Point mutations in a minibinder against a Streptomyces GPP34 family phosphoprotein

The target, a GPP34 family phosphoprotein from an unclassified Streptomyces (possibly one domain of it): MELTLAEELLLLSRNEQSGRLAAGEAVSFGVAGAVLMELALDGRIGVRDNRLVALDGGSGALAVRQAGPAAEELWKRIREQRRPRRAARWVGSARNDKAYQKVRTGLRDRGIVHAERHRVLGLFPATRWTEADPVPGVEIRDRVARAVSGGDADERTVALVLLVDASELSTRVFPRIDRRTRKDRLRKFAAGPWASEPVGEAVRAVTKGVTGALSSARAAQAANN

The starting binder, a 63-residue minibinder: GMEPIDLGDPDQMKPFKAFIEGLIREYEAAVATTSDPALLEAYRRLLAEARRSMRDWDEAQRQ

Computed backbone of the complex, before any changes:
């Protein structure tokens, strides 16, 4: 089953005992960043002067992977933007355009997650989201755990691991891998041979964009208190 | 016309948790002042359920 990075990240966020999807602010920005990261891996965005630009000649050219409607809309907005913006601005924009909820709905439509209805205090109708098919989530977790533990990892898996870290999901996703080992492995990914290529630059920009957008949102909330 | 509250949406959960925190304070006050045993038991049940819900949501939102 072919999944986008955003779908993979969301499934990695689940609580393994309850099957409940993570619902925090960090994962919502992480999923938004994953939509943008898909464009980076496909070569459809690049970096100029520390800002994102759209590139027309993506390597996939629509042949192998579908980026999804959220990614296509985001790419068009980046292409149409008169003055280029930093990755954090685009991550924030995608999050505010409900990227997390759109990705989650797509997984529901494929039968991978489901919406449970119930009442809070017997009065307030509410929807809770849980994993319905556990197979994809298990397979993705095994793949990223092998990569962090020293196994071979392609660019896509490296990007997913970077998103896990930026989304503050590392302890949930890697509960048996100590922090030092994780940090050493992330550092090796950042220094790897693809890191000096244009795609590596875009991947790093998006990763920093997730962290920056989350920090900005938290700072704005603190100022409102 | 009210849509169900999406427990997986932090933007919806922020004001909803604030509302439930308000109910918790009201139920705490009711437990402290109610003398009718049946009504007191009802308030204690609501309070326990509200506190349990808050703990569940906090766990889901830690990510």
């Amino acid at each position: 089953m072919e999944l986008t990075l955003a779908e993979e990240l969301l499934l990695l966020s689940r609580n393994e005992q309850s099957g409940r999807l993570a619902a925090g602010e960090a994962v919502s920005f992480g999923v938004a960043g994953a939509v943008l990261m898909e464009l980076a891996l496909d070569g459809r965005i690049g970096v100029r002067d520390n800002r994102l630009v759209a590139l027309d000649g993506g390597s996939g050219a629509l042949a192998v992977r579908q980026a999804g409607p959220a990614a296509e809309e985001l790419w068009k907005r980046i292409r149409e933007q008169r003055r280029p913006r930093r990755a954090a601005r685009w991550v924030g924009s995608a999050r505010n355009d409900k990227a997390y909820q759109k990705v989650r709905t797509g997984l529901r439509d494929r039968g991978i997650v489901h919406a449970e209805r119930h009442r809070v205090l017997g009065l307030f109708p509410a929807t809770r989201w849980t994993e319905a098919d556990p197979v994809p989530g298990v397979e993705i977790r095994d793949r990223v755990a092998r990569a962090v533990s020293g196994g071979d990892a392609d660019e896509r898996t490296v990007a997913l691991v970077l998103l896990v870290d930026a989304s503050e999901l590392s302890t949930r996703v890697f509960p048996r891998i100590d922090r030092r080992t994780r940090k050493d492995r992330l550092r090796k990914f950042a220094a790897g041979p693809w890191a000096s290529e244009p795609v590596g630059e875009a991947v790093r920009a998006v990763t920093k964009g997730v962290t920056g957008a989350l920090s900005s949102a938290r700072a704005a909330q603190a100022a409102n208190n | 016309g009210m849509e169900p509250i999406d427990l997986g949406d932090p933007d919806q959960m922020k004001p909803f948790k604030a509302f439930i925190e308000g109910l918790i304070r009201e139920y705490e006050a009711a437990v402290a002042t109610t003398s009718d045993p049946a009504l007191l038991e009802a308030y204690r049940r609501l309070l326990a359920e509200a506190r349990r819900s808050m703990r569940d949501w906090d766990e889901a939102q830690r990510q």

The site centres on two target strands, Arg117 to Val120 and Phe124 to Trp129, joined by a loop carrying Leu121. It also includes basic residues such as Arg95, Lys98, Arg104 and Arg172, and the loop from Arg20 to Gly24. The binder meets it with an N-terminal loop, two helices and a short tail. All structures and binding changes here are computed, and none is confirmed by measurement. Every mutation is in the binder and is judged against the reference, meaning the best design so far.

Trial 1, p.Leu7Met/p.Phe16Leu, is predicted to be strongly deleterious. In the reference, binder Leu7 rests against target His118, Ala126 and Thr127, while Phe16 in the first helix covers target Val120 and Phe124. The mutant cannot be placed reliably on the target. Shrinking the aromatic side chain may weaken hydrophobic packing, but the flexible methionine could also be responsible. The starting design remains the reference.

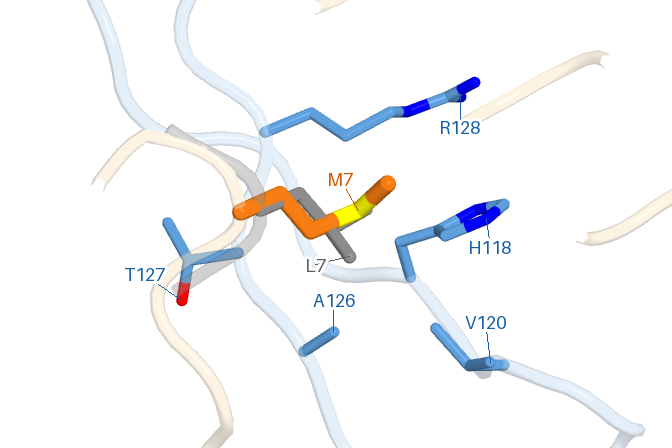
The p.Leu7Met mutation near target His118, Ala126 and Thr127, with the old side chain gray, the new one orange and target residues blue. These views use one predicted model apiece and draw its polar contacts as dashes; some don't hold up in repeat predictions, and the text doesn't count them.

Trial 2, p.Tyr27Phe, gives a predicted gain and becomes the reference. This first-helix position only grazes target Leu121 with either ring, so the contacts do not explain the result. Losing the hydroxyl may suit a nonpolar environment or the binder's own packing.

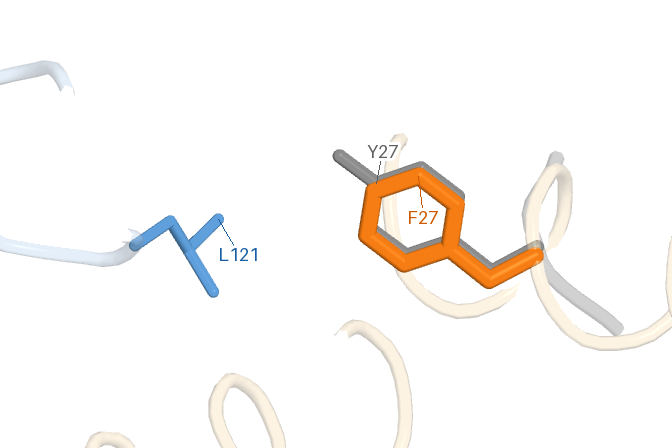
The p.Tyr27Phe mutation beside target Leu121.

With p.Ala29Arg/p.Ala60Asp in trial 3, predicted affinity increases, and both mutations are carried forward. Position 29, in the first helix, has no stable contact with the target before or after. At the end of the second helix, Asp60 keeps alanine's backbone hydrogen bond to target Ala23 and adds packing and a salt bridge with target Arg20. The backbone of binder Glu59 also gains a hydrogen bond to target Arg172. The new charge pair is the likeliest explanation, although neither mutation is tested alone.

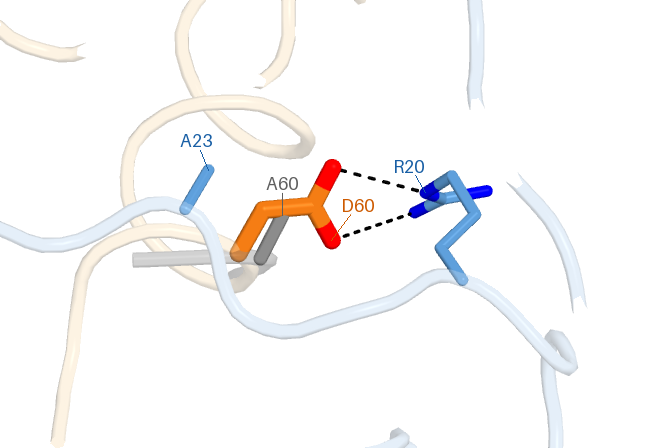
The p.Ala60Asp mutation with target Arg20 and Ala23.

Trial 4, p.Ile20Lys/p.Trp57Val, brings a large predicted loss and is dropped. Binder Ile20 lies at the fringe of target Val120, Leu121 and Phe124, and Trp57 in the second helix leans on target Val120. No dependable model of the mutant complex emerges. A charge beside this greasy patch and the removal of a large ring are both plausible causes.

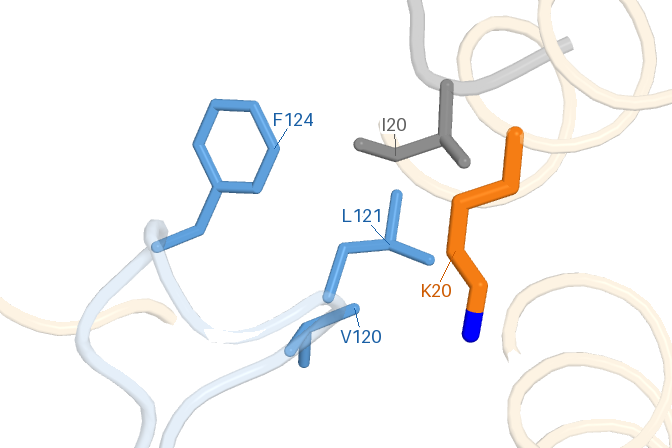
The p.Ile20Lys mutation near target Val120, Leu121 and Phe124.

In trial 5, p.Leu7Arg is predicted to bind far more weakly, so leucine stays. Arginine retains the backbone hydrogen bond to target Thr127 and the packing along Ala126 to Arg128, and adds a hydrogen bond to target His118. However, its positive charge sits close to target Arg20 and Arg128. Binder Asp6 loses its bond to target Trp129, and Leu23 and Ala50 leave the hydrophobic patch. Repulsion probably outweighs the additions, including a salt bridge from binder Asp9 to target Lys98.

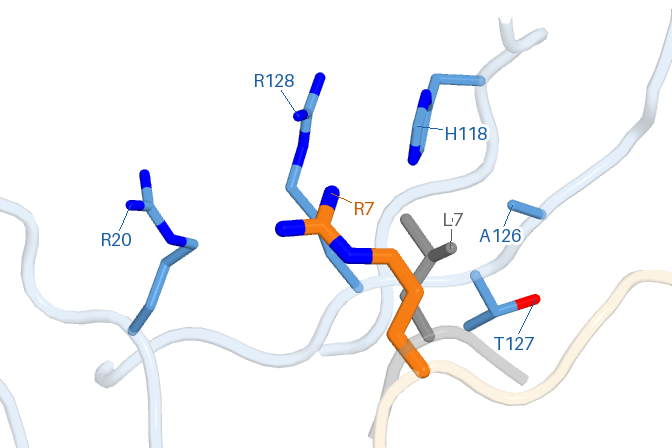
The p.Leu7Arg mutation among target Arg20, His118, Thr127 and Arg128.

Trial 6, p.Asp9Glu/p.Ala50Tyr, sharply decreases predicted affinity and is not kept. Asp9 in the binder's loop only skims target Lys98, Gln101 and Arg104, whereas the longer glutamate hydrogen-bonds to Gln101. In the second helix, Ala50 fits against target Leu121, which tyrosine hardly reaches despite its size. The ring may be too bulky for that spot, though the pair cannot be separated.

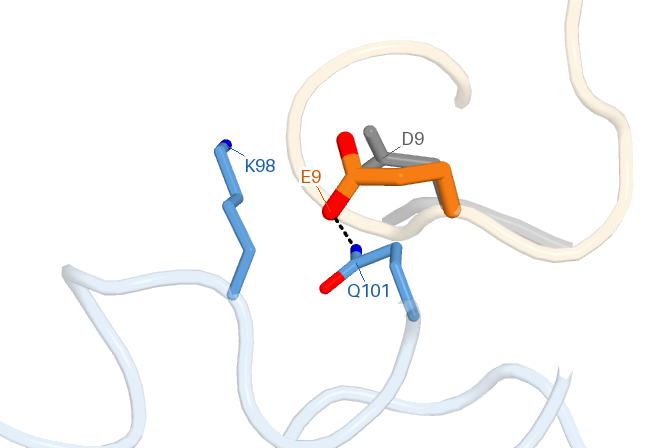
The p.Asp9Glu mutation near target Lys98 and Gln101.

For trial 7, p.Asp9Gln/p.Phe27Thr, the result is a predicted loss, and the reference stands. Gln9 settles against target Gln101, while Thr27 gives up the light contact with target Leu121. Binder Pro10 also leaves target Gly24 and Glu25, and Leu23 leaves target Phe124. A small polar residue at 27 may support the helices less well, but the charge removed at 9 could contribute.

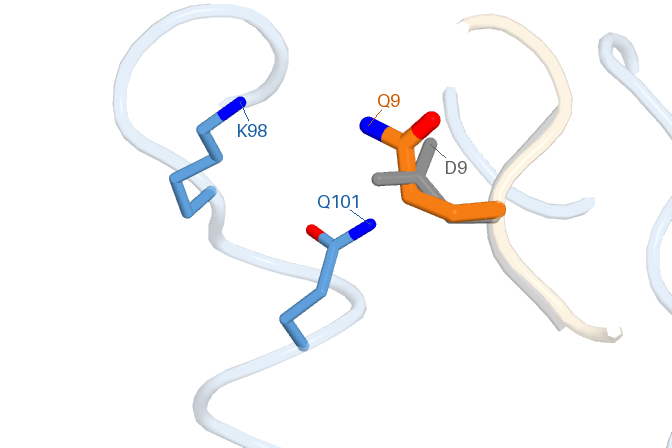
The p.Asp9Gln mutation near target Lys98 and Gln101.

Trial 8, p.Asp6Ala, is predicted to be highly deleterious and is discarded. Binder Asp6 forms a salt bridge with target Arg104 and a hydrogen bond to target Trp129. Alanine can make neither, and the modelled placement of the binder becomes uncertain. Since this is a single mutation, it suggests that the carboxylate anchors the N-terminal loop.

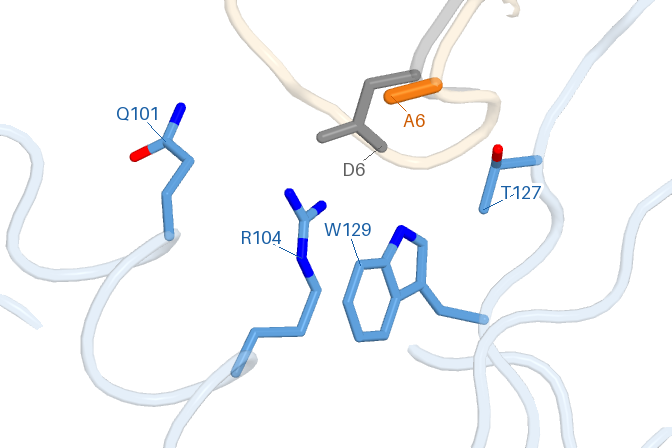
The p.Asp6Ala mutation with target Arg104 and Trp129.

Trial 9, p.Phe27Met, is predicted to be neutral, and phenylalanine is retained. Methionine lacks even the ring's glancing contact with target Leu121, so that contact seems dispensable. Taken with the tyrosine and threonine variants, this suggests that position 27 prefers a sizeable nonpolar side chain, perhaps for the binder's own fold.

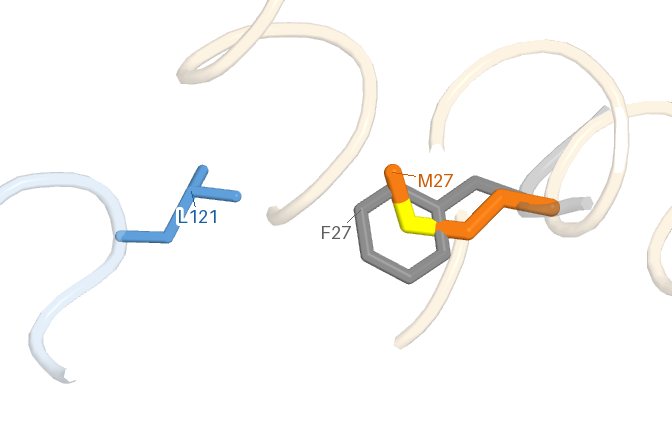
The p.Phe27Met mutation beside target Leu121.

In trial 10, p.Leu23Ala/p.Ala50Pro produces a large predicted loss and is set aside. Binder Leu23, in the first helix, sits against target Phe124, whereas alanine merely brushes Leu121. Pro50 keeps the contact with target Leu121, but neighbouring Glu49 loses its own. Proline lacks the amide hydrogen needed within a helix, so distortion, reduced hydrophobic cover or both may be involved.

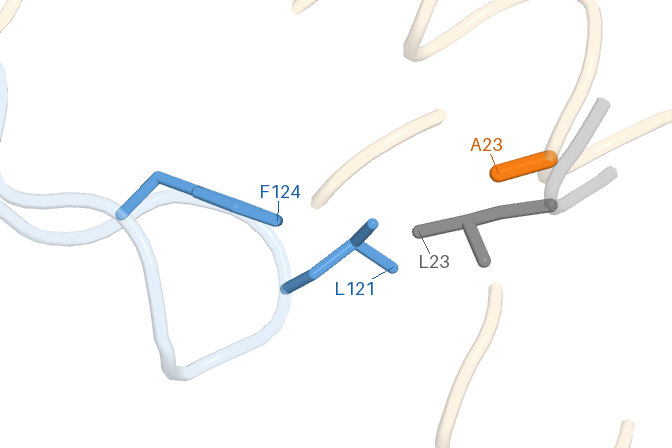
The p.Leu23Ala mutation near target Leu121 and Phe124.

Trial 11, p.Ile5Val/p.Asp9Asn, leaves predicted affinity about the same, and the reference is unchanged. Valine preserves the backbone hydrogen bonds to target Pro125 and Thr127 but loses isoleucine's packing against Ala126. Asn9 has only a faint contact with target Gln101. Unless the effects cancel, neither that packing nor the charge at 9 matters much here.

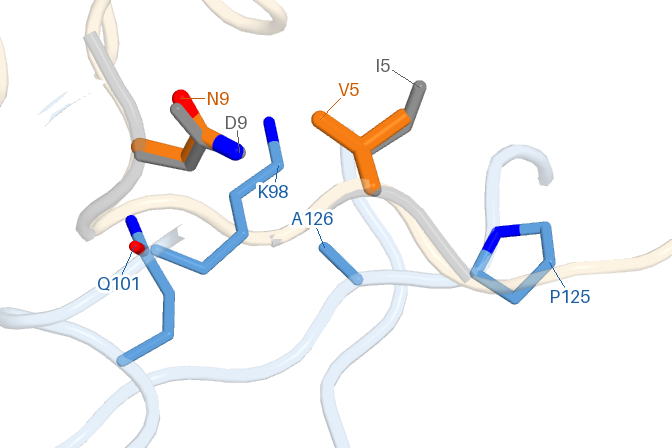
The p.Ile5Val/p.Asp9Asn mutations with target Lys98, Gln101, Pro125 and Ala126.

Trial 12, p.Arg62Asn/p.Gln63Asn, is neutral in the prediction and is not adopted. In the binder's tail, Arg62 makes a backbone hydrogen bond to target Arg172, and Gln63 lies loosely near target Ala22, Glu168 and their surroundings. Neither asparagine holds a lasting contact, which suggests that these terminal residues contribute little.

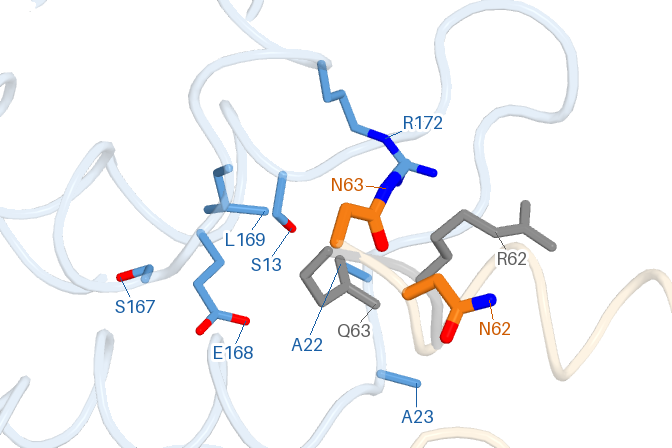
The p.Arg62Asn/p.Gln63Asn mutations near target Ala22, Glu168 and Arg172.

With p.Asp6Asn/p.Phe19Tyr in trial 13, the binder is predicted to bind more weakly, so neither is kept. Asn6 still hydrogen-bonds to target Trp129 but cannot form the salt bridge with Arg104. Tyr19, in the first helix, meets target Phe124 as phenylalanine does. The loss is milder than with alanine at 6, consistent with an amide doing part of the carboxylate's job, although the added hydroxyl at 19 may also matter.

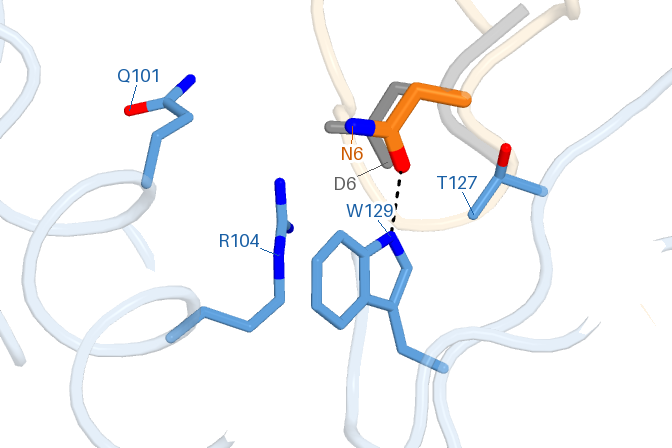
The p.Asp6Asn mutation with target Arg104 and Trp129.

Trial 14, p.Met2Val/p.Pro10Thr, shows no clear change in predicted affinity, leaving the reference in place. Val2 loses methionine's contact with target Phe124 and Pro125. At the start of the first helix, Thr10 trades proline's packing against target Gly24 and Glu25 for a hydrogen bond to the backbone of target Ala23. These contacts appear replaceable, or their changes offset each other.

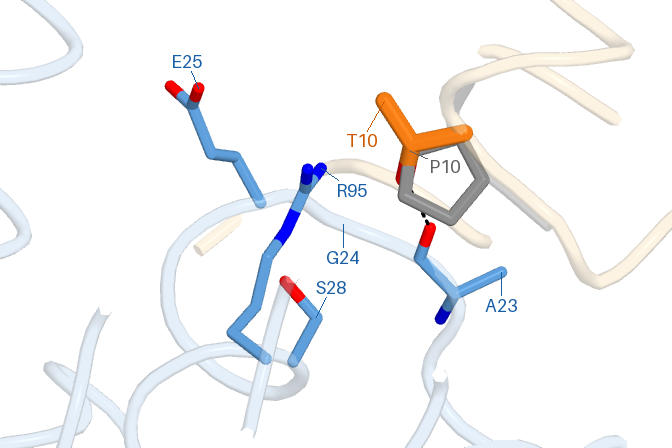
The p.Pro10Thr mutation near target Ala23, Gly24 and Glu25.

Trial 15, p.Asp9Ser/p.Trp57Lys, is predicted to be strongly deleterious and is dropped. Ser9 remains marginal, near target Gln101 and Arg104. Lys57 still reaches target Val120, but offers a thin, charged chain in place of a broad ring, and binder Glu59 loses its bond to target Arg172. Position 57 is the likelier cause, since 9 tolerates asparagine and both trials that replace Trp57 give large predicted losses. Neither isolates it, however.

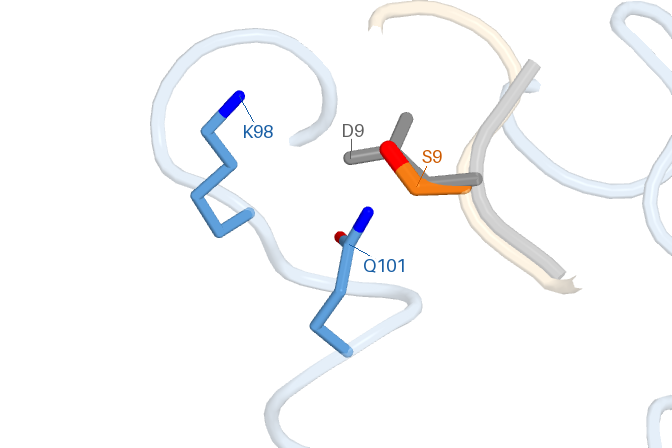
The p.Asp9Ser mutation near target Lys98 and Gln101.

Trial 16, p.Ile5Thr, is predicted to be neutral, and isoleucine stays. Like valine, threonine keeps the backbone hydrogen bonds to target Pro125 and Thr127 without the packing against Ala126. The main chain seems to do most of the work here, and a small polar side chain is tolerated.

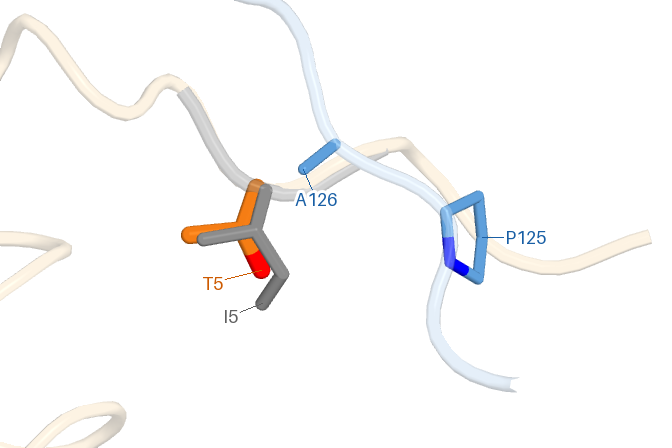
The p.Ile5Thr mutation beside target Pro125 and Ala126.

In trial 17, p.Ile5Glu gives a large predicted loss and is discarded. The complex is no longer modelled with confidence, so the fate of the backbone bonds to target Pro125 and Thr127 is unknown. Isoleucine, valine and threonine are all beta-branched, which favors an extended backbone. Glutamate lacks that branch and brings a charge near nonpolar target residues, and either could disturb the pairing.

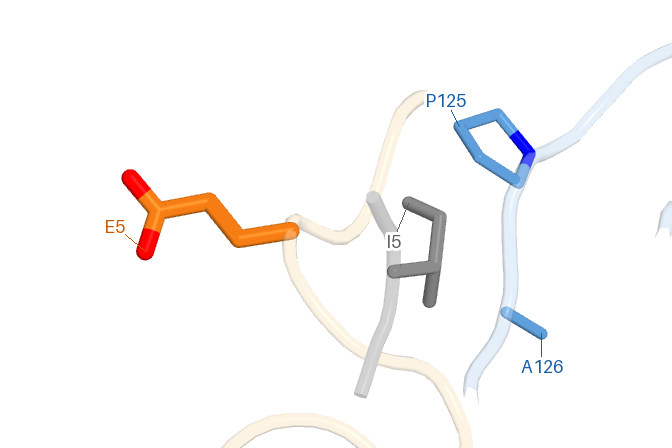
The p.Ile5Glu mutation beside target Pro125 and Ala126.

Trial 18, p.Leu7Glu, is predicted to be beneficial and becomes the reference. Glutamate keeps leucine's backbone bond to target Thr127 and its packing along Ala126 to Arg128, and adds a hydrogen bond to target His118. Arginine makes that bond too, yet gives a large predicted loss. Charge is therefore the likely difference, with an acid suiting the neighbourhood of target Arg20 and Arg128.

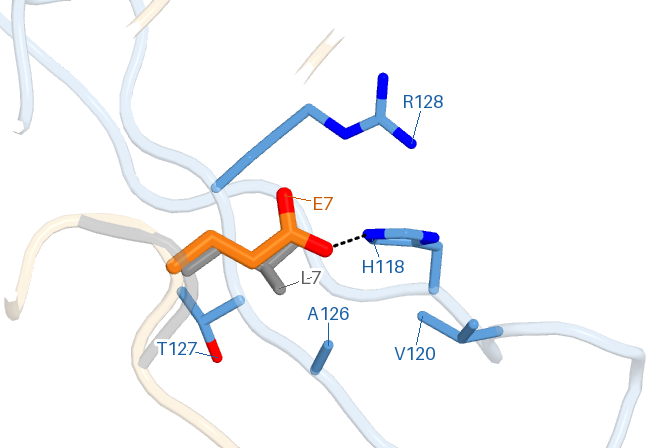
The p.Leu7Glu mutation with target His118, Ala126, Thr127 and Arg128.

The best design overall carries p.Leu7Glu/p.Tyr27Phe/p.Ala29Arg/p.Ala60Asp. Its interface is modelled confidently, and it is predicted to bind much more tightly than the starting binder.

The final sequence: GMEPIDEGDPDQMKPFKAFIEGLIREFERAVATTSDPALLEAYRRLLAEARRSMRDWDEDQRQ

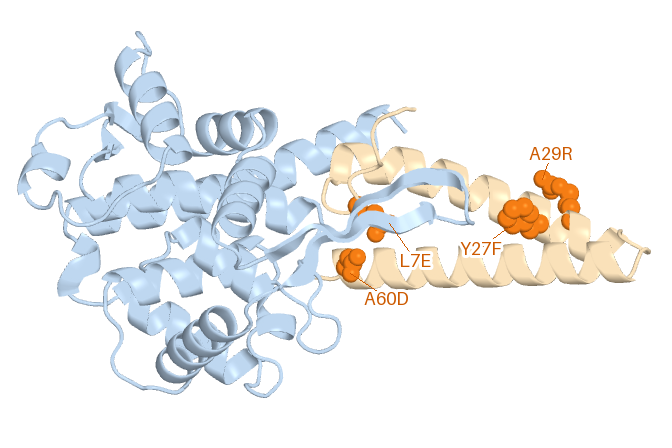
The final complex, with the target pale blue, the binder pale orange and the side chains that differ from the start shown as orange spheres.

For this target, the predictions favor a binder loop that pairs its backbone with target Pro125 and Thr127, using a beta-branched residue at 5, aspartate at 6 for target Arg104 and Trp129, and glutamate at 7 near target His118 and Arg128. Aspartate at 60, facing target Arg20, also looks useful, though it is only tested with Arg29.

They also favor keeping nonpolar cover over target Val120, Leu121 and Phe124, supplied by binder Phe16, Phe19, Leu23, Trp57 and a small Ala50, although this evidence comes from paired mutations. Position 27 does best with phenylalanine or methionine, while 2, 9, 10, 62 and 63 tolerate at least some change. The changes to avoid, by these predictions, are glutamate at 5, loss of the acid at 6, arginine at 7 and, less certainly, bulk or proline at 50 and smaller or charged side chains against the hydrophobic patch.